Designing a minibinder against a DUF4258 domain-containing protein

The target is a DUF4258 domain-containing protein: MTKINFELIREKVREGDYEISVHATERMRRRGITLDHVENAIISGEIIERDPRARPFPKCIFWGFTVPKGESIHVVCSITPKSKVVTVYFPEEDEWARDRYRAGEL

The starting binder has 91 residues: MSYKEKLKKLIREYRRNSKRRSTRRERKRLYMRLYFFLADEFGFDEDILKLILSFFFNNDEKFIRIINYLINSEEYEDIVDKILKELKKEQ

Structure prediction before any mutation:
Amino acid sequence: MTKINFELIREKVREGDYEISVHATERMRRRGITLDHVENAIISGEIIERDPRARPFPKCIFWGFTVPKGESIHVVCSITPKSKVVTVYFPEEDEWARDRYRAGEL
Amino acid sequence: MSYKEKLKKLIREYRRNSKRRSTRRERKRLYMRLYFFLADEFGFDEDILKLILSFFFNNDEKFIRIINYLINSEEYEDIVDKILKELKKEQ
């Protein structure tokens, strides 16, 4: 039974016992995403994807939003060897719209 | 304030946080401020920033030594070489 409890990442974040990748830090800098936004998304957000077979480490995606703008953000975390923020991004509304209006499918 | 003075101020703040029992969150905020400063001031890419900041959480003395190389160096290539030497040292 390989059962990974991604919810444990929330506890580690509450304790401050987690890492942030250099890549995630650069994304935060470029997009104006704060540490508070990231932590809130992990602690209070929803896990919208779980990938226990991801390489090199199992990962999941937390969904939350910025304050005060209320923009959705996705926070990608791995759980081993240590809880770590791998990347952060705004879900692309353009890709969502393109998926709905895929011209080649008409 | 010159980037050297800003770095010296950041080193003092780093040492203070090491001396008192700063929360892990406070240290992460300092890490983020330093990352943003180095990226904006020197234009370092992610790979170089990874090298510079590699000891931030793990070895205070090596980290301070790396930042001192930045304060004292005149050329980008000299900085990278010194950082690579520091990473190679047996400890």
């Amino acid at each position: 039974m390989t059962k990974i409890n991604f919810e444990l990442i929330r506890e580690k974040v509450r304790e401050g016992d987690y890492e942030i990748s250099v890549h995630a830090t650069e994304r935060m800098r470029r997009r104006g995403i704060t540490l508070d936004h990231v932590e809130n998304a992990i602690i209070s957000g929803e896990i919208i994807e779980r990938d226990p077979r991801a390489r090199p480490f199992p990962k999941c995606i937390f969904w939350g939003f910025t304050v005060p703008k209320g923009e959705s953000i996705h926070v990608v975390c791995s759980i081993t060897p240590k809880s770590k923020v791998v990347t952060v991004y705004f879900p692309e509304e353009d890709e969502w719209a393109r998926d709905r209006y895929r011209a080649g499918e008409l | 304030m010159s980037y050297k003075e800003k770095l010296k101020k950041l080193i003092r703040e780093y040492r203070r946080n090491s001396k008192r029992r700063s929360t892990r969150r406070e240290r992460k905020r300092l890490y983020m401020r330093l990352y943003f400063f180095l990226a904006d001031e020197f234009g370092f890419d992610e790979d170089i920033l990874k090298l510079i900041l590699s000891f931030f959480f793990n070895n205070d003395e090596k980290f301070i030594r790396i930042i001192n190389y930045l304060i004292n160096s005149e050329e980008y290539e000299d900085i990278v070489d010194k950082i690579l030497k520091e990473l190679k040292k047996e400890q």

The site combines a target loop, Gly16 to Ser21, with the helices around it. The target offers backbone groups along the loop, nonpolar surface at Tyr18, Ile20, Val22, Met28 and Leu35, and charges at Asp17, Glu26, Arg29, Asp36 and Glu39. The binder lays its second helix across this site, with some support from its third.

Every structure and outcome here reflects a prediction model's view of the interface, and none comes from a laboratory measurement. Each candidate carries substitutions in the binder and is compared with the template, the best design so far.

Problem: In the binder, Lys28 hydrogen bonds to the backbone of target Gly16 and Tyr18, Arg29 pairs with target Asp36, and Glu46 touches target Val22 and His23. Is binding predicted to be tighter or looser after K28G+R29H+E46M?

Solution: Looser. The candidate has no reliable placement on the target, so its new contacts are unknown. Lost polar contacts may matter, as may glycine's tendency to destabilize a helix.

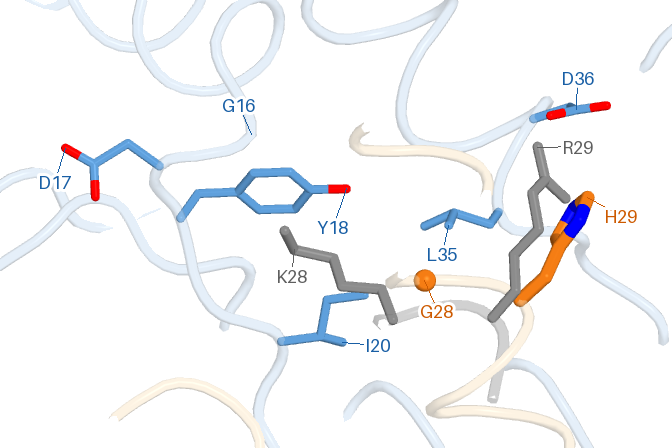
K28G and R29H near target Gly16, Tyr18 and Asp36, with old side chains gray, new ones orange and target residues blue. These views use one predicted model apiece and draw its polar contacts as dashes; the discussion ignores those that don't recur across predictions.

Problem: Binder Arg24 and Arg25 form salt bridges with target Asp17 and Glu39, respectively. Is complex formation favored or disfavored by R24M+R25N?

Solution: Disfavored, in the prediction. No dependable pose emerges, but neither neutral replacement can form a salt bridge, which is a plausible cause.

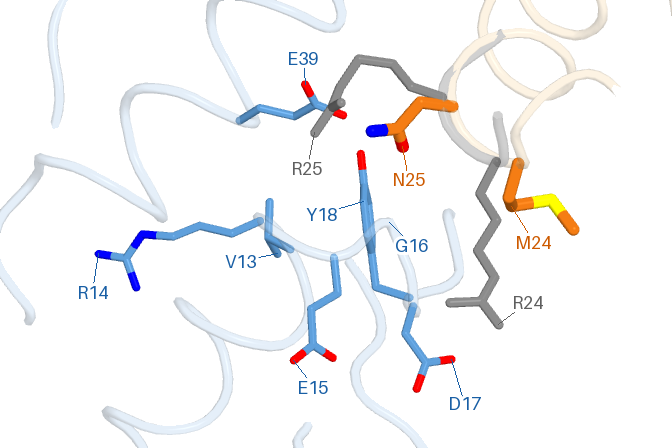
R24M and R25N beside target Val13, Asp17 and Glu39.

Problem: Along the helix from those two arginines, binder Ala39 rests against target Arg29. Is predicted binding gained or reduced with R24I+R25W+A39Q?

Solution: Reduced. The contacts are uncertain, though nonpolar bulk seems a poor exchange for positive charge beside two target acids.

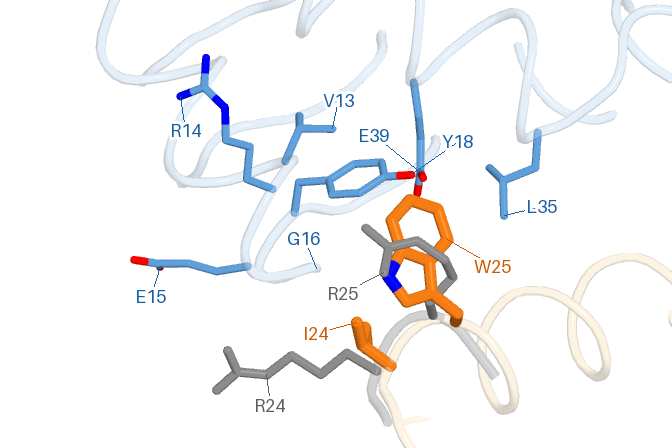
R24I and R25W, overlaid on the template's pose, near target Gly16 and Glu39.

Problem: Binder Arg24 pairs with target Asp17, Met32 lies against target Thr25 and Met28, and Phe36 against target Arg29. Would R24K+M32F+F36L hurt how this binder sticks?

Solution: Yes, it is predicted to hurt. The complex is too uncertain to inspect. Charge and nonpolar character are preserved, so side chain shape may be the issue.

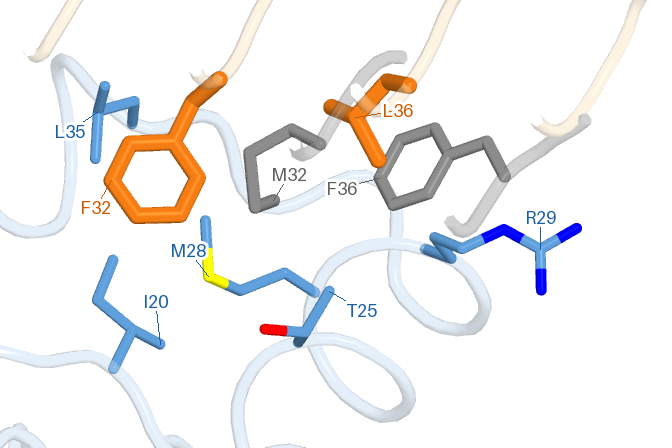
M32F and F36L facing target Thr25, Met28 and Arg29.

Problem: Binder Arg25 pairs with target Glu39 and hydrogen bonds to the backbone of target Val13, while binder Arg29 pairs with target Asp36. How does predicted affinity change with R25A+R29M?

Solution: It falls. There is no trustworthy pose, but alanine and methionine lack the charged, hydrogen-donating group that makes those contacts.

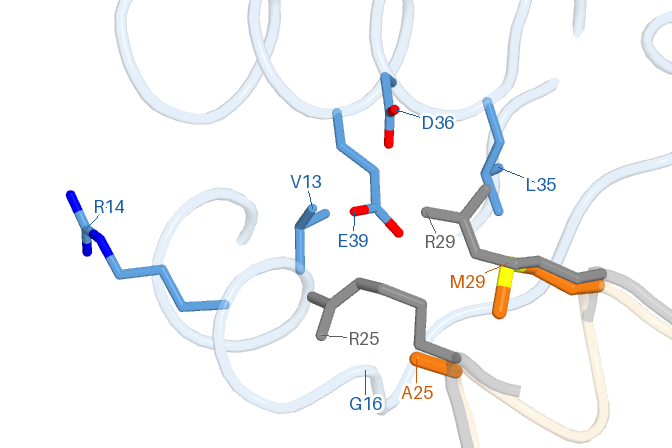
R25A and R29M, overlaid on the template's pose, near target Val13, Asp36 and Glu39.

Problem: Binder Arg29 and Asp40 pair with target Asp36 and Arg29, respectively, and binder Tyr31 grazes target Val22 and Thr25. Does R29M+Y31L+D40G push predicted affinity up or down?

Solution: Down. The docking is unresolved. Removing two salt bridges and placing glycine in the contact helix could both contribute.

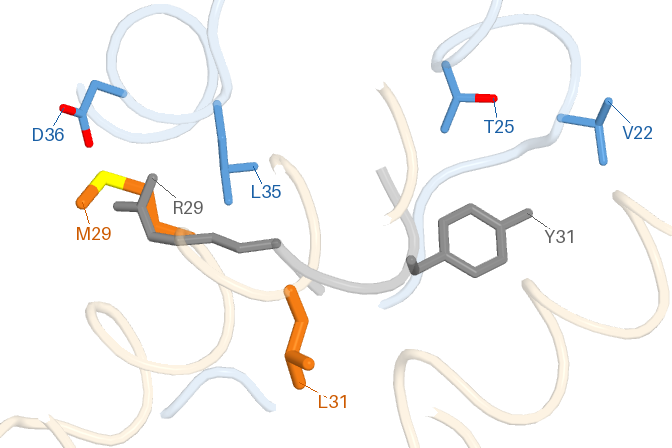
R29M and Y31L with target Val22, Thr25 and Asp36.

Problem: Binder Arg24 and Arg25 hold target Asp17 and Glu39, and binder Glu46 meets target Val22 and His23. Tighter or looser binding after R24L+R25K+E46K?

Solution: Looser, as modelled. Leucine cannot keep the bridge to target Asp17, but without a clear pose that loss cannot be weighed against the charge reversal at binder position 46.

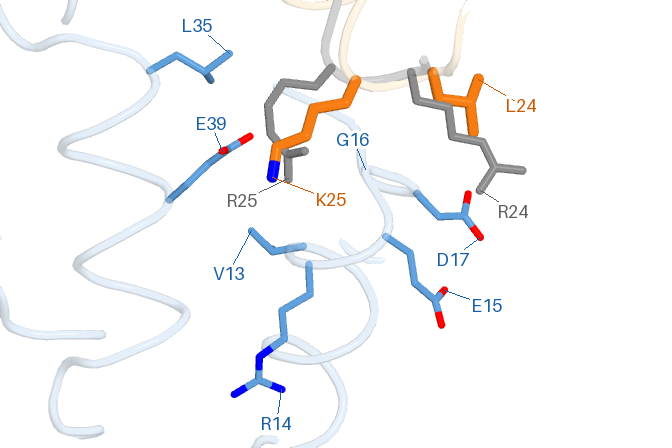
R24L and R25K near target Val13, Asp17 and Glu39.

Problem: Binder Arg25 and Arg29 reach target Glu39 and Asp36, and binder Ala39 touches target Arg29. Does R25K+R29L+A39L favor or disfavor the complex?

Solution: It is predicted to disfavor it, and no convincing arrangement appears. Lysine may not reproduce arginine's hydrogen bonding, and leucine may crowd the space that alanine occupies.

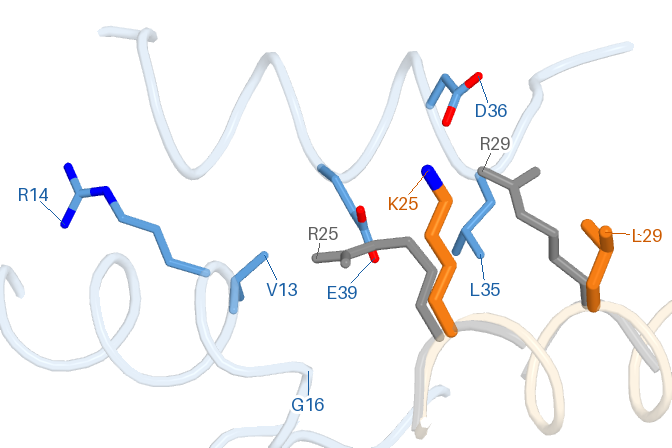
R25K and R29L, overlaid on the template's pose, beside target Asp36 and Glu39.

Problem: Binder Asp40 bridges to target Arg29, and binder Glu46 sits by target Val22 and His23. Is binding gained or reduced with D40E+E46D?

Solution: Predicted binding is reduced, with the new contacts undetermined. Both charges stay while each side chain changes by one carbon, which suggests that reach or helix preference matters.

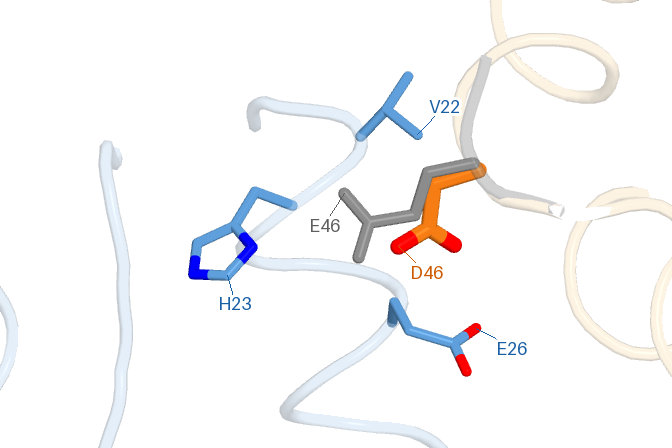
E46D, overlaid on the template's pose, near target Val22, His23 and Glu26.

Problem: Would R25H+R29H, replacing the binder arginines that pair with target Glu39 and Asp36, hurt binding?

Solution: Yes, it is expected to. The model gives no firm placement. Histidine is shorter than arginine and mostly uncharged at neutral pH, so it probably serves these acids poorly.

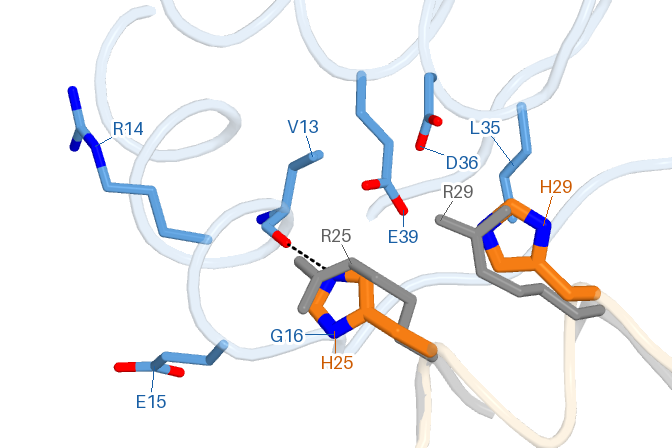
R25H and R29H opposite target Asp36 and Glu39.

Problem: Binder Arg24 contacts target Asp17, Phe36 target Arg29, and Glu46 target Val22 and His23. What happens to predicted affinity with R24K+F36V+E46D?

Solution: It falls. All three side chains shrink and may no longer reach their partners, although the pose is too doubtful to confirm this.

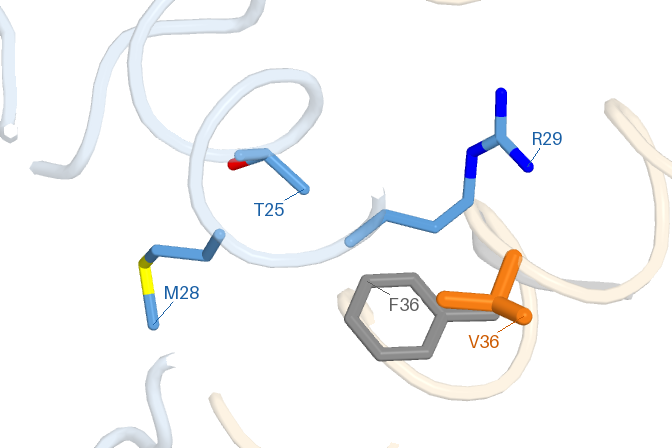
F36V, overlaid on the template's pose, by target Thr25, Met28 and Arg29.

Problem: Binder Lys28 hydrogen bonds to the target loop and lies against target Tyr18 and Ile20, while binder Leu53 has no lasting target contact. Does K28I+L53F push predicted affinity up or down?

Solution: Up, by a large margin, and this candidate becomes the template. Binder Ile28 gives up the hydrogen bonds but nestles among target Tyr18, Ile20 and Leu35, while Phe53 only brushes target Val22. Binder Tyr31 gains packing and a hydrogen bond with target Thr25, and Glu46 leaves target Val22. The nonpolar patch probably suits isoleucine better than charged lysine, though neither substitution is tested alone.

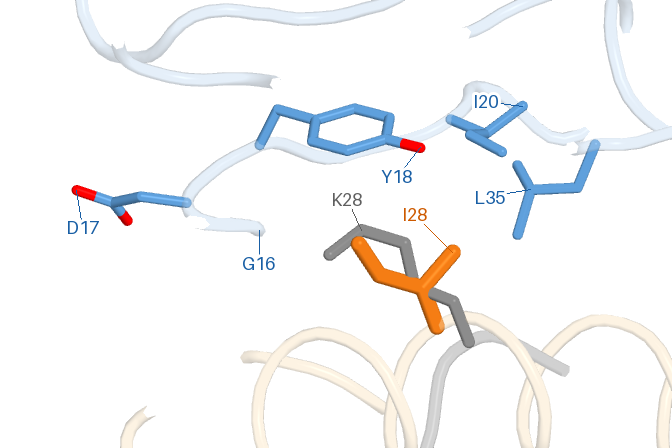
K28I among target Tyr18, Ile20 and Leu35.

Problem: Binder Arg24 touches target Gly16 and pairs with target Asp17, whereas binder Arg12 and Asp45 make no consistent contact. Tighter or looser binding after R12E+R24K+D45E?

Solution: Neither, really, in the prediction, so the template stays. Binder Lys24 keeps the packing and salt bridge, which may explain the tolerance, although it sits near the like charge of target Lys82. Neither new glutamate engages the target.

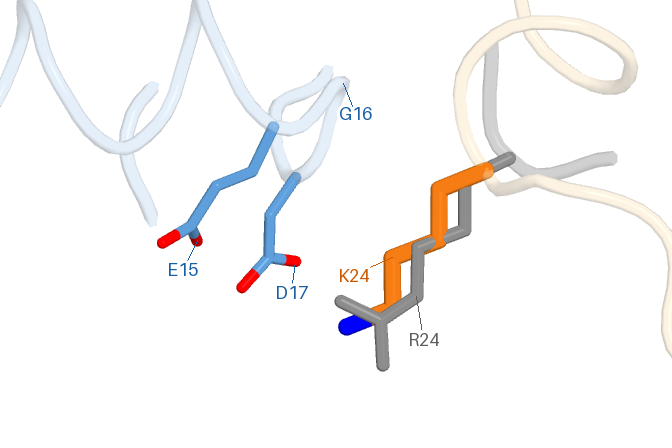
R24K beside target Glu15, Gly16 and Asp17.

Problem: Binder Met32 presses against target Met28, Leu49 skims target Val22, and binder Arg21 has no regular partner. Is complex formation favored or disfavored by R21N+M32F+L49Y?

Solution: Strongly disfavored, as computed, with no credible pose. Both candidates carrying M32F fare badly, hinting that a rigid ring fits poorly there, but both include other substitutions.

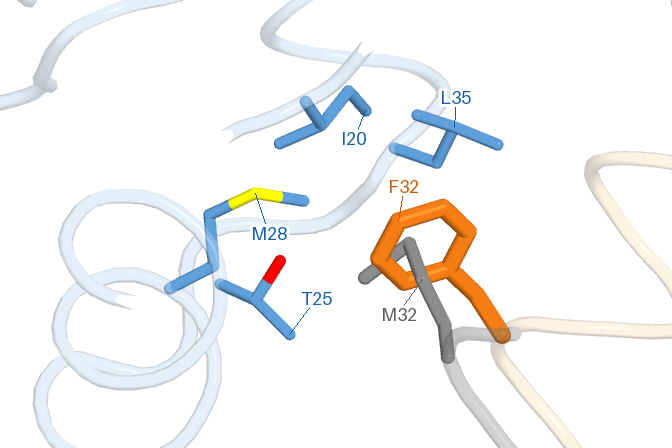
M32F near target Ile20, Thr25, Met28 and Leu35.

Problem: Binder Arg24 and Arg25 bridge to target Asp17 and Glu39, and Arg25 also bonds to the backbone of target Val13 and Arg14. Binder Arg21 has no stable contact. Is binding gained or reduced with R21L+R24E+R25M?

Solution: Predicted binding is greatly reduced, and the binder cannot be placed with confidence. Losing both bridges and setting a negative charge beside target Asp17 are likely reasons.

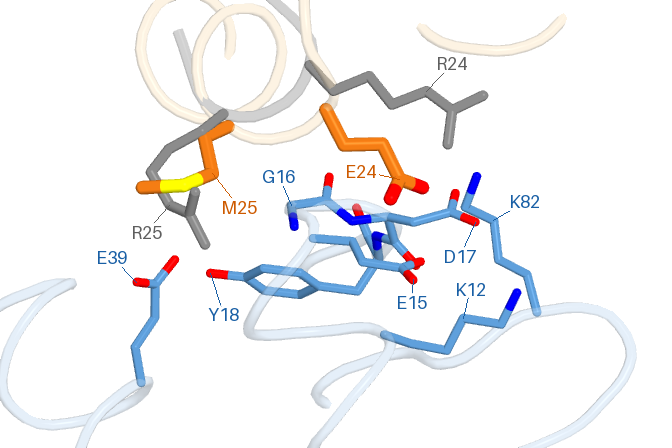
R24E and R25M, overlaid on the template's pose, near target Asp17 and Glu39.

Problem: Binder Met32 contacts target Met28, while binder Ile48 and Phe55 make no persistent target contact. Would M32I+I48Q+F55Y hurt how the binder sticks?

Solution: No, it is predicted to help, and these substitutions join the template. Binder Ile32 still meets target Met28, and binder Gln48 and Tyr55 remain uninvolved. Binder Glu46 shifts its packing from target His23 to Glu26, and Arg25 loses its bond to target Arg14. These contacts do not clearly explain the gain.

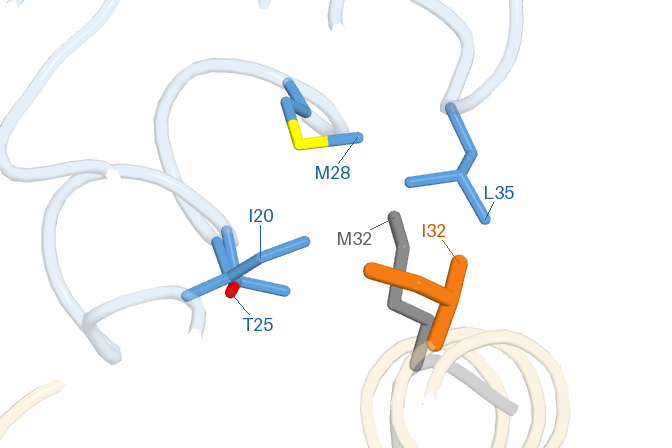
M32I facing target Ile20, Thr25, Met28 and Leu35.

Problem: Binder Ile28 rests on target Tyr18 and Leu35, Lys50 touches target Val22, and binder Phe37 has no steady partner. How does predicted affinity respond to I28K+F37K+K50D?

Solution: It falls sharply, even though binder Lys28 recovers its hydrogen bonds to the loop and binder Arg29 regains target Asp36. Binder Asp50 still touches target Val22, but Tyr31 loses a backbone bond to target Ile20, and Glu46 faces the like charge of target Glu26. Burying lysine may cost more than its bonds repay. Binder Lys37, with no target contact, could also unsettle the fold.

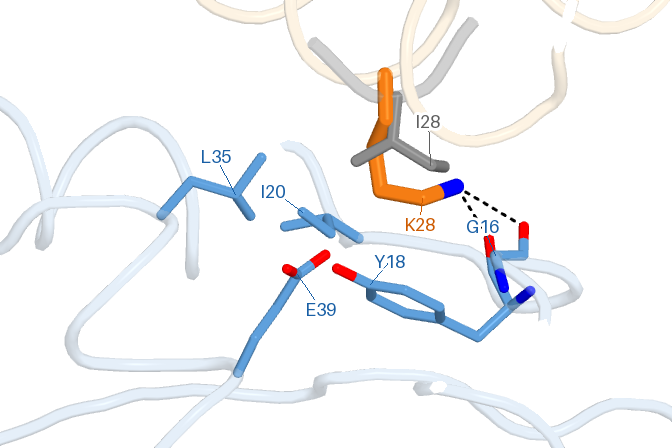
I28K among target Gly16, Tyr18, Ile20 and Leu35.

Problem: Binder Arg24 lies against target Gly16 and pairs with target Asp17, while binder Lys4 does not engage the target. Does K4E+R24K push predicted affinity up or down?

Solution: Down, so the template stays. Binder Lys24 keeps the bridge but leaves target Gly16, and binder Glu4 makes no stable contact. Binder Arg25 regains target Arg14, and Ile28 adds target Gly16 and Ile20. Since R24K is tolerated alongside R12E+D45E, the cause may involve K4E, but the contacts leave it unexplained.

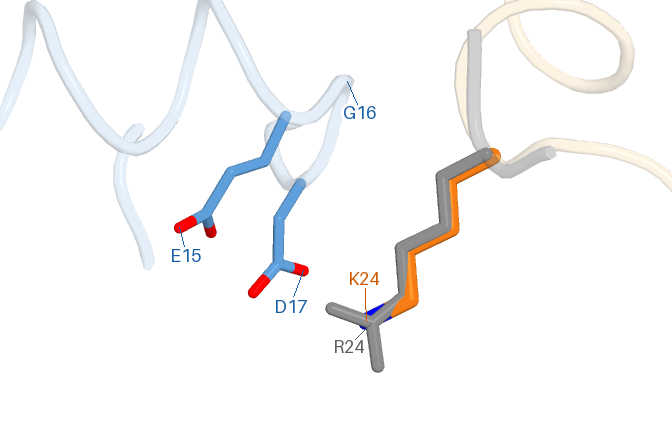
R24K next to target Glu15, Gly16 and Asp17.

The best design, predicted to be far better than the start, carries K28I+M32I+I48Q+L53F+F55Y: MSYKEKLKKLIREYRRNSKRRSTRRERIRLYIRLYFFLADEFGFDEDQLKLIFSYFFNNDEKFIRIINYLINSEEYEDIVDKILKELKKEQ

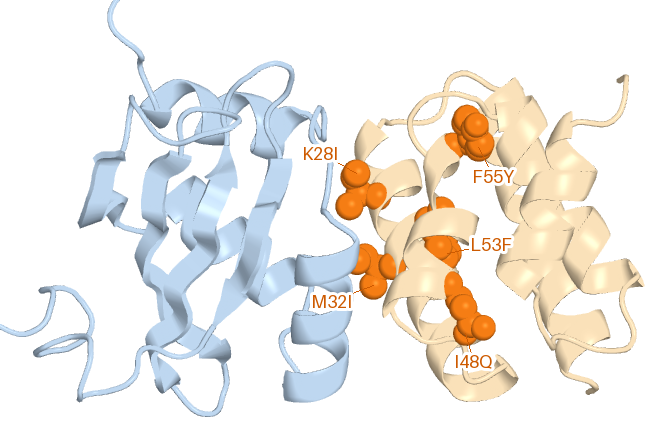
The final complex, with the target pale blue, the binder pale orange and the side chains that differ from the start as orange spheres.

The predictions favor a helix with a nonpolar center and matching charges at its ends. In the center, they favor isoleucine at binder position 28, against target Tyr18 and Leu35, and at position 32, against target Met28, although each arrives with other substitutions. Nearby, binder Tyr31 and Tyr35 combine ring packing with hydrogen bonds, the first to target Ile20 and Thr25 and the second to target Glu26. Binder Phe36 covers target Thr25, Met28 and Arg29.

At one end, binder Arg24 and Arg25 supply positive charge for target Asp17 and Glu39, with lysine at 24 only sometimes tolerated. At the other, the binder's small Ala39 and acidic Asp40 meet target Arg29. Binder Glu46, Lys50 and Phe57 complete the rim at target His23, Val22 and Glu19, respectively.

As far as combined substitutions can show, the predictions argue against removing the positive charges at binder positions 24 and 25, placing glycine or lysine at 28, adding a ring at 32, or shrinking 36. They also suggest that extra hydrogen bonds and salt bridges do not by themselves make a better design.